Engineer: The target is an iron-sulfur cluster biosynthesis family protein from Lactobacillaceae: MDIKITFDSEAAEILKNKKAANEAILLDLDDGVGMFSKVGQCSLDTSFRILLVEKDIDFKSDYSVEIDSNIDPIYIKASSDYIFTENITFRVRPNSQTLQMSSSAGLIDGTVNVEHIKKEEV

The starting design is a 65-residue minibinder: HLSPEEREFIISFLRRLIRYLEEFLRRFRRARKNNGKENDPRYRRIFFFVLNIILFLKRFIRRLQ

Structure prediction before any mutation:
């Protein structure tokens, strides 16, 4: 409920460099379901993605739950809310631009990619 | 190897299993709050363990599709 997502300084820098001012940040559990599961690509080996989505795309119909963070609000699908019981930390995976997602209980996902959602996805 | 019918049956079964595990975690989360055990390390480990099973099963279903 009152959990916070924290990006460490390196992770925050990567995200700030990739994110445009007119984009919102979604944390997506890529389970093959939802409005963005078929946009761009389907990665069979990843569980979570960070999606950068233009604010005028209507993502809130699916991603209706907002979580506080140290940069911008993070939106998740309501069906994923049970996952977020503890504060979440993102760090940069060594020698890459890929993020690692952890809680106090341990590593949740060691390979979290940052992807842009294109308006003109065909 | 696997027929389309066998694959669909397995996927359907795994999706049902995932739903049961997700419901378990929702009830487990509520029970932790009601019992004042939100920060109990043992409850945290159980939650984390089951969550990883769910994530594994979701990845496995994607490989079958």
């Amino acid at each position: 409920m009152d959990i916070k997502i924290t990006f460490d300084s390196e992770a925050a820098e990567i995200l700030k460099n990739k994110k445009a001012a007119n984009e919102a940040i979604l944390l997506d559990l890529d389970d093959g379901v939802g409005m963005f599961s078929k946009v761009g690509q389907c990665s069979l080996d990843t569980s979570f993605r960070i999606l950068l989505v233009e604010k005028d795309i209507d993502f809130k119909s699916d991603y209706s739950v907002e979580i506080d963070s140290n940069i911008d609000p993070i939106y998740i699908k309501a069906s994923s809310d049970y996952i977020f019981t503890e504060n979440i930390t993102f760090r940069v995976r060594p020698n890459s631009q890929t993020l690692q997602m952890s809680s106090s209980a341990g590593l949740i996902d060691g390979t979290v990619n940052v992807e842009h959602i294109k308006k003109e996805e065909v | 190897h696997l027929s389309p019918e066998e694959r669909e049956f397995i996927i359907s079964f795994l999706r049902r299993l995932i739903r049961y595990l997700e419901e378990f975690l929702r009830r487990f989360r509520r029970a932790r709050k009601n019992n004042g055990k939100e920060n109990d390390p043992r409850y945290r480990r159980i939650f984390f363990f089951v969550l990883n099973i769910i994530l594994f099963l979701k990845r496995f279903i994607r490989r079958l599709q």

Where do they meet?

Analyst: Binder helix 1 lies against target Y82 and its neighbours. Helix 2 covers hydrophobic target residues, including L29, F48, I83 and L107, with salt bridges to target E86 at one end and D30 and D31 at the other. All structures and outcomes here are predictions, untested by experiment.

Engineer: Let's call the best design so far the parent sequence, and make and judge each mutant from it. What's the verdict on K58N?

Analyst: Favourable: predicted binding improves greatly. On helix 2, K58 touches target L29 and forms a salt bridge with D31, whereas asparagine simply rests against D31. Elsewhere, binder R44 gains contact with target A105, L55 with target S47, and R62 with the backbone of target S43. The shorter side chain may let the helix settle better. K58N joins the parent sequence.

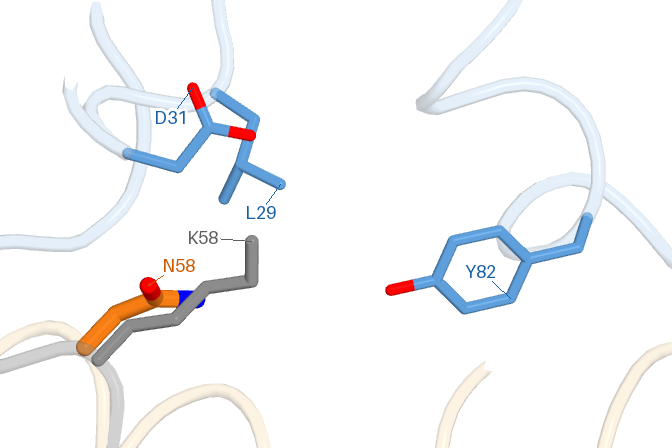
K58N near target L29, D31 and Y82, with the old side chain gray, the new one orange and target residues blue. In every panel, a dashed line is a polar contact in that particular model; only those that persist from model to model count as bonds in the text.

Engineer: Would the mutant with R26K, L55N and R62N be preferred over the parent sequence?

Analyst: No, the parent sequence is predicted to bind far better. There, R26 hydrogen-bonds to the backbone of target S79, L55 lies against target S47 and F48, and R62 bonds to the target backbone at D30, S43 and T46. The mutant has no reliable placement, and any of the three substitutions could be responsible.

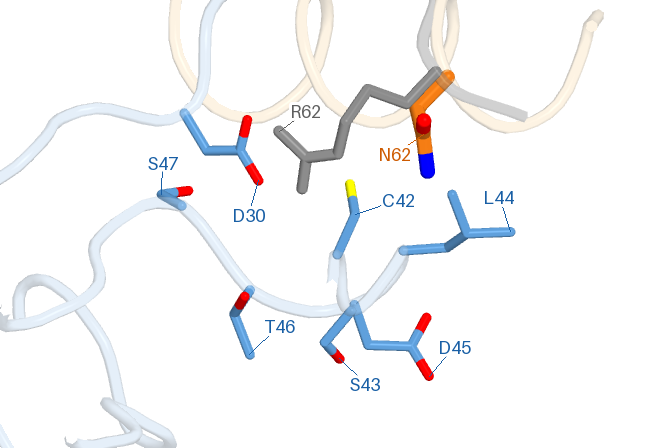
R62N laid onto the parent sequence's pose, near target D30, S43 and T46.

Engineer: Does L25V with R26K strengthen binding?

Analyst: No, modelled binding gets much weaker, with no dependable pose. Both original helix 1 residues lean on target Y82. Shorter replacements may cover that ring poorly, and valine also suits a helix less well than leucine.

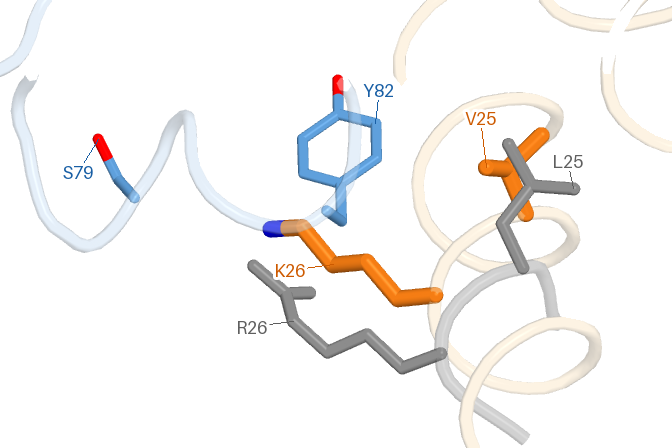
L25V and R26K beside target S79 and Y82.

Engineer: What's the verdict on L51F with L55I?

Analyst: Unfavourable, with much weaker predicted binding. Binder L51 contacts target I83, and L55 meets target S47 and F48. Both replacements are hydrophobic, yet the mutant's position is uncertain, which suggests that shape matters at one or both sites.

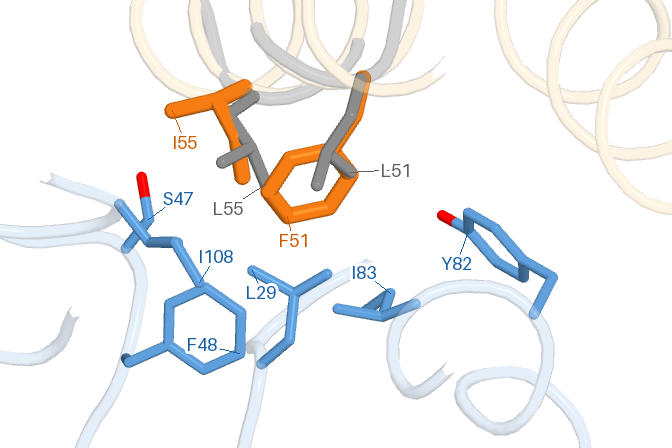
L51F and L55I among target S47, F48, I83 and I108.

Engineer: Would E22Y with F48Y be preferred for engaging the target?

Analyst: No, the parent sequence is expected to bind far better. Its E22 hydrogen-bonds to target Y82, and its F48 lies across target A105, G106 and L107. Burying a new hydroxyl at 48 could be costly, as could a bulky ring at 22, but there is no trustworthy pose to check.

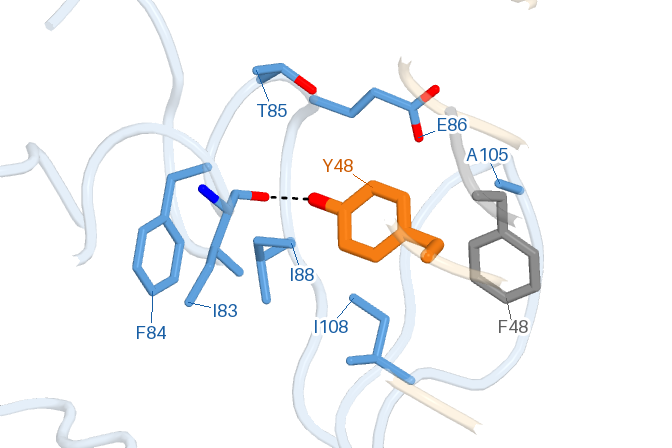
Binder F48Y with target I83, T85, A105 and I108.

Engineer: Do R26F, F48M and R63L together strengthen binding?

Analyst: No, computed binding falls sharply, and the docking is unresolved. The new side chains cannot reproduce R26's hydrogen bond to target S79, binder F48's flat face against target A105 to L107, or R63's salt bridge with target D45. Their separate costs are unknown.

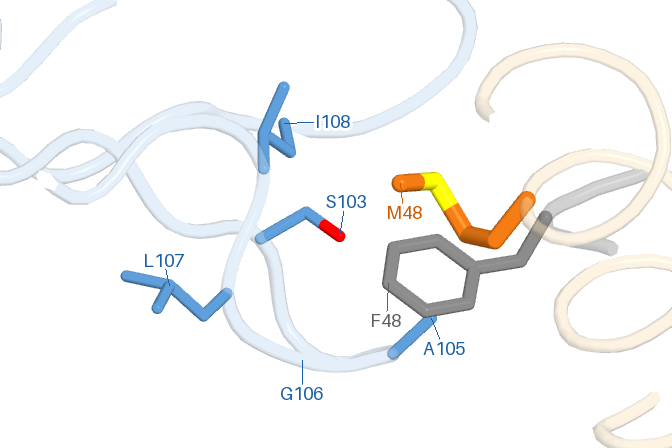
Binder F48M beside target A105, G106 and L107.

Engineer: What's the verdict on R62E alone?

Analyst: Unfavourable: predicted binding is far weaker, with no clear pose. Near the end of helix 2, R62 donates hydrogen bonds to the backbone of target D30, S43 and T46. Glutamate cannot donate these, and its charge probably repels target D30 and D45.

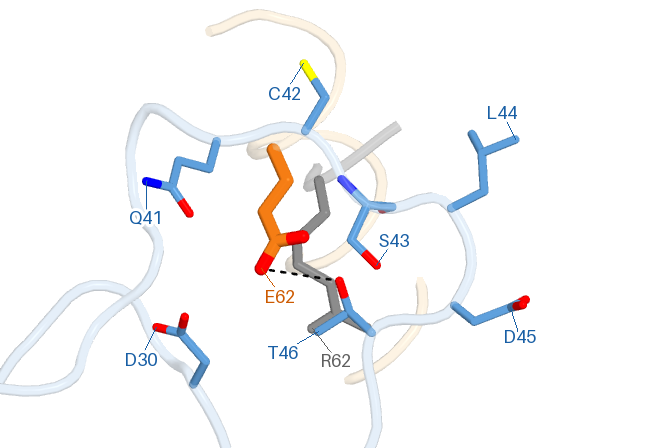
R62E near target D30, S43, D45 and T46.

Engineer: Would R26M be preferred over the parent sequence?

Analyst: No, the predictions strongly favour the parent sequence and leave the mutant's placement in doubt. R26 both rests on target Y82 and hydrogen-bonds to the S79 backbone. Methionine offers a long nonpolar chain but no donor, so arginine's charged tip probably matters here.

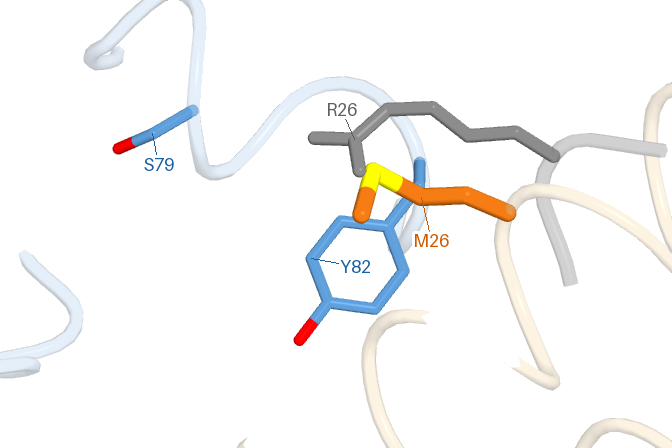
R26M beside target S79 and Y82.

Engineer: Does combining L25I, I54M and R62A strengthen binding?

Analyst: No, modelled binding gets much weaker, and no convincing complex emerges. In the parent sequence, L25 sits against target Y82, while I54 only grazes it. Alanine cannot make R62's bonds to the target backbone, a plausible cause, though the other substitutions may contribute.

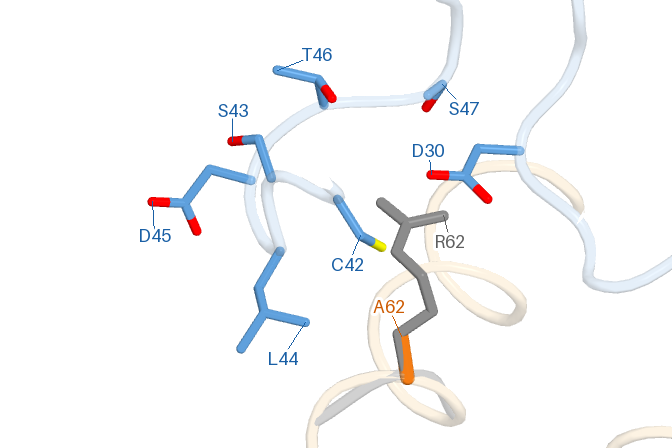
R62A laid onto the parent sequence's pose, near target D30, S43 and T46.

Engineer: What's the verdict on R26D, R32E and R63K?

Analyst: Unfavourable, with far weaker expected binding and no settled pose. The original arginines meet target S79 and Y82 from position 26, brush T85 from 32, and pair with D45 from 63. Aspartate cannot replace R26's hydrogen bond, and added negative charge probably suits this acidic site poorly.

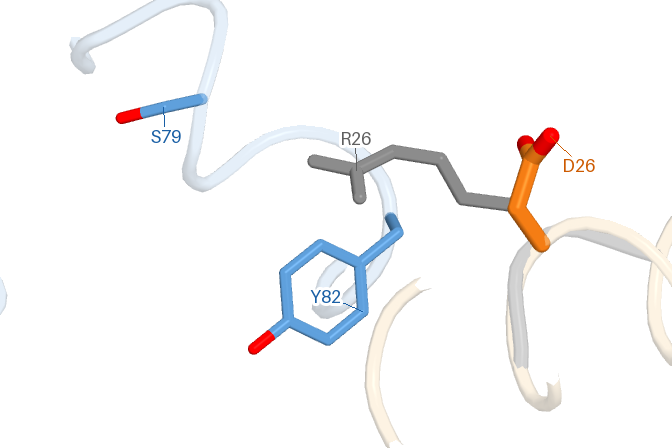
R26D laid onto the parent sequence's pose, beside target S79 and Y82.

Engineer: Would the F48M and L55Y mutant engage the target better?

Analyst: No, the parent sequence is predicted to bind far better. Methionine removes the ring covering target A105 to L107, while tyrosine may crowd the space leucine fills by target S47 and F48. Both explanations are tentative because the mutant cannot be placed reliably.

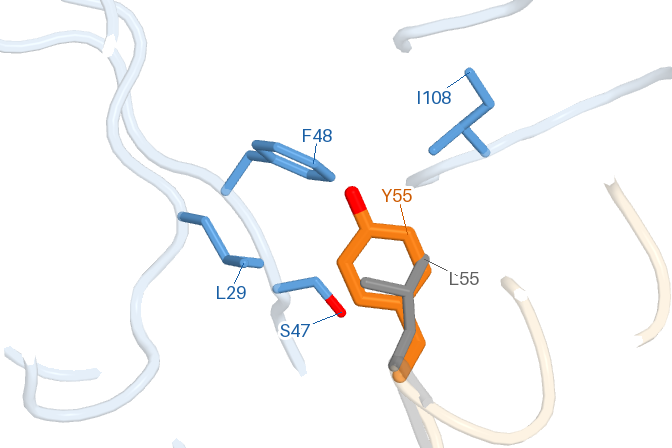
L55Y laid onto the parent sequence's pose, among target L29, S47, F48 and I108.

Engineer: Does R62Q strengthen binding?

Analyst: No, computed binding gets much weaker, leaving the pose uncertain. Glutamine can donate hydrogen bonds, but it is neutral and shorter than arginine. Holding the target backbone at D30, S43 and T46 seems to take reach, positive charge or both.

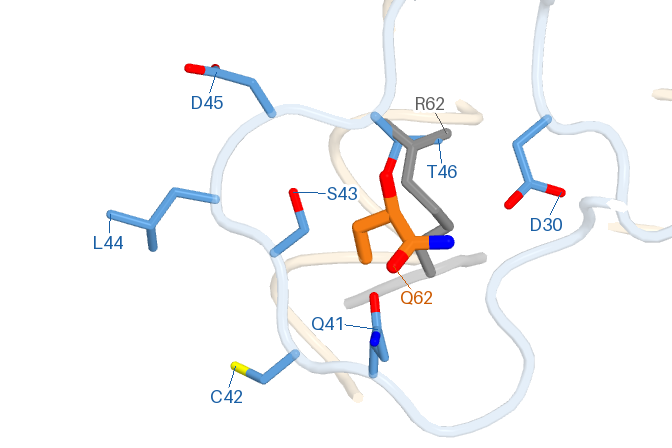
R62Q near target D30, S43 and T46.

Engineer: What's the verdict on E22S with N52M?

Analyst: Favourable: predicted binding improves. Serine still touches target Y82, though glutamate's hydrogen bond is gone. On helix 2, N52 has no stable partner, whereas methionine reaches hydrophobic target I108. Binder R44 also gains a hydrogen bond to target S104, and N58 one to the backbone of target D30. The added nonpolar contact may explain the gain, but neither substitution appears alone. Both are carried forward.

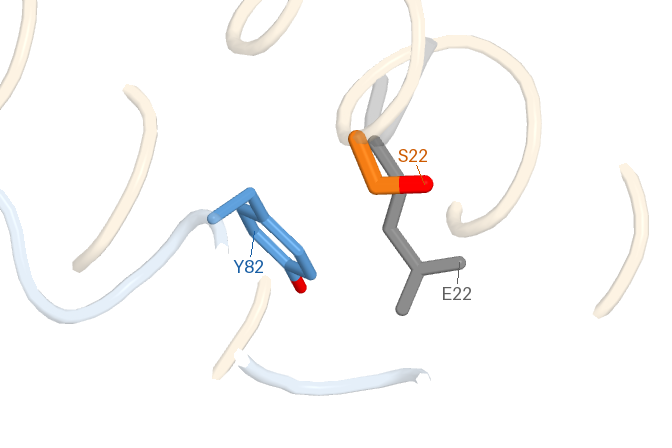
E22S beside target Y82.

Engineer: Would P4K, R44K and R62K be preferred over this updated parent sequence?

Analyst: Yes, the mutant is predicted to bind better. K62 keeps arginine's current salt bridge with target D30 and its bonds to the S43 and T46 backbone, while its packing shifts from D30 to target L44. That fits a need for a long, positive side chain. Binder K44 still touches target E86, but loses the salt bridge and the bond to S104. Position 4 makes no lasting contact either way. The contacts don't show which substitution helps, and all three enter the parent sequence.

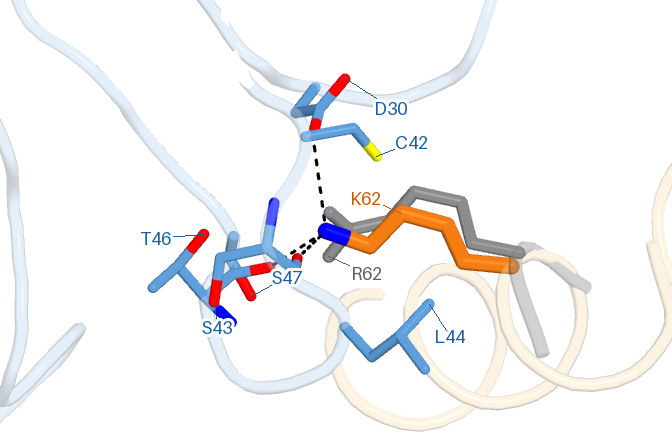
R62K among target D30, S43, L44 and T46.

Engineer: Do S22T, R59L and R63Y strengthen binding?

Analyst: No, modelled binding drops steeply, with no dependable arrangement. Binder R59 lies along target D45 and T46 and hydrogen-bonds to S47, while R63 bonds to the backbone of target L44 and pairs with D45. Removing both arginines probably releases this loop, though threonine beside target Y82 could also matter.

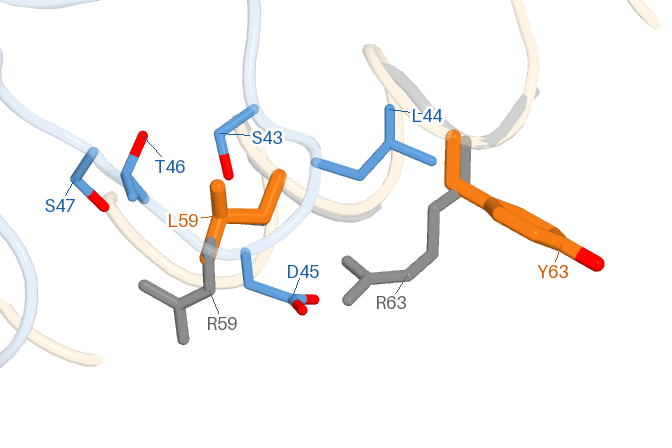
R59L and R63Y laid onto the parent sequence's pose, along target S43 to S47.

Engineer: What's the verdict on R59K?

Analyst: Neutral. Predicted binding is about the same. Lysine keeps the contacts with target D45 and T46 but loses the hydrogen bond to S47, so that bond looks dispensable. The parent sequence retains R59.

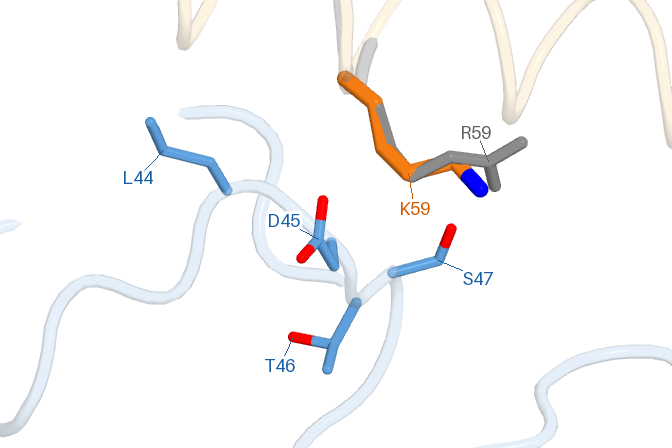
R59K beside target D45, T46 and S47.

Engineer: Would the mutant with L25A, R59F and R63L be preferred?

Analyst: No, the parent sequence is expected to bind far better, and the mutant's docking is unclear. Alanine removes most of the side chain that meets target Y82, while the other substitutions remove positive charges beside target D45. Either helix could be losing its hold.

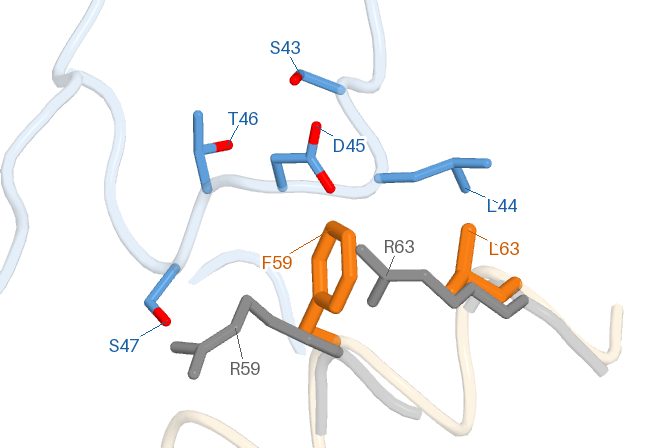
R59F and R63L laid onto the parent sequence's pose, along target S43 to S47.

Engineer: Does R15Y strengthen binding?

Analyst: No, predicted binding gets much weaker. On helix 1, R15 has no consistent target contact, and tyrosine only skims target D31 and G32, so the contacts don't explain the loss. Longer-range attraction between arginine and the acidic loop is one possibility.

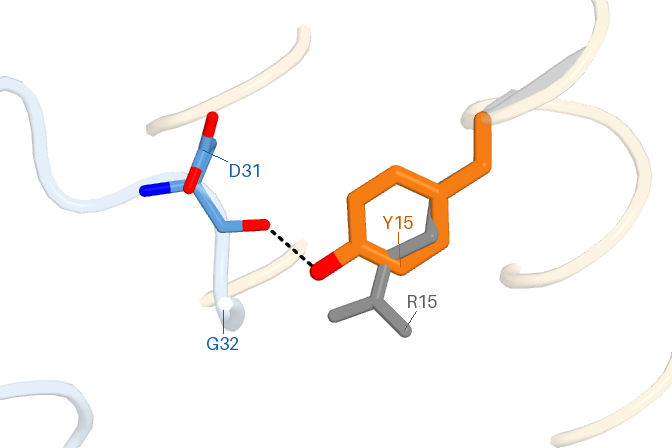
R15Y near target D31 and G32.

Engineer: What's the verdict on R19K?

Analyst: Neutral, with computed binding essentially unchanged. Neither side chain at this helix 1 position engages the target steadily, and the charge is conserved. R19 stays.

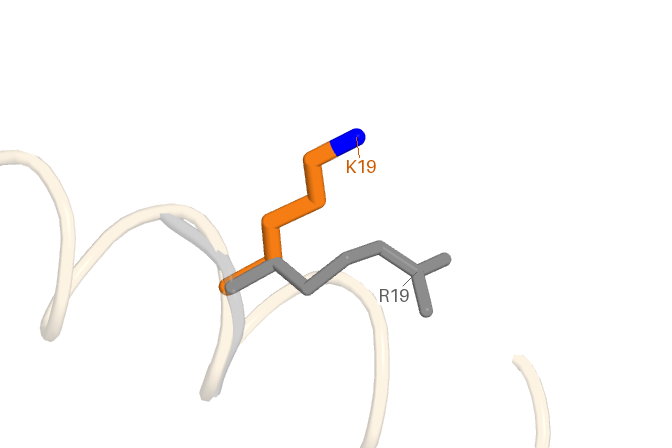
R19K on the binder, with no target residue close enough to draw.

Engineer: Which design is best overall?

Analyst: The one carrying P4K, E22S, R44K, N52M, K58N and R62K: HLSKEEREFIISFLRRLIRYLSEFLRRFRRARKNNGKENDPRYKRIFFFVLMIILFLNRFIKRLQ

It is predicted to bind far better than the starting design, and its interface is modelled with confidence.

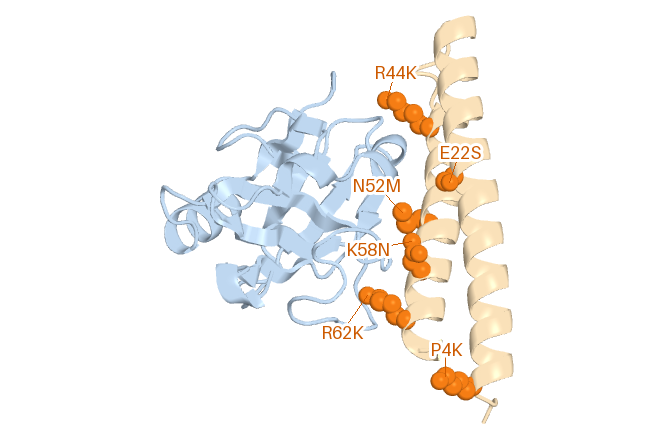
The final complex, with the target pale blue, the binder pale orange and side chains that differ from the start as orange spheres.

Engineer: So what does this target want from a binder?

Analyst: The predictions favour a hydrophobic middle flanked by positive side chains. In the middle, binder F48 covers target A105 to L107, L51 meets target I83, M52 meets target I108, and L55 meets target S47 and F48. Binder S22 and L25 rest on target Y82. These positions change only in combination, so their individual requirements are uncertain. Binder R29, F47 and K44 line the edge at target T85 and E86.

The clearest preferences are asparagine over lysine at binder position 58, arginine at 26 to reach target S79, D81 and Y82, and lysine or arginine at 62 for target D30 and the nearby loop backbone. Along target L44 to S47, the predictions accept arginine or lysine at binder position 59 and, less certainly, favour keeping R63. They argue against neutral or acidic residues at 62, methionine at 26, tyrosine at 15, and combinations that reshape the existing hydrophobic contacts or strip positive charge from the end of helix 2.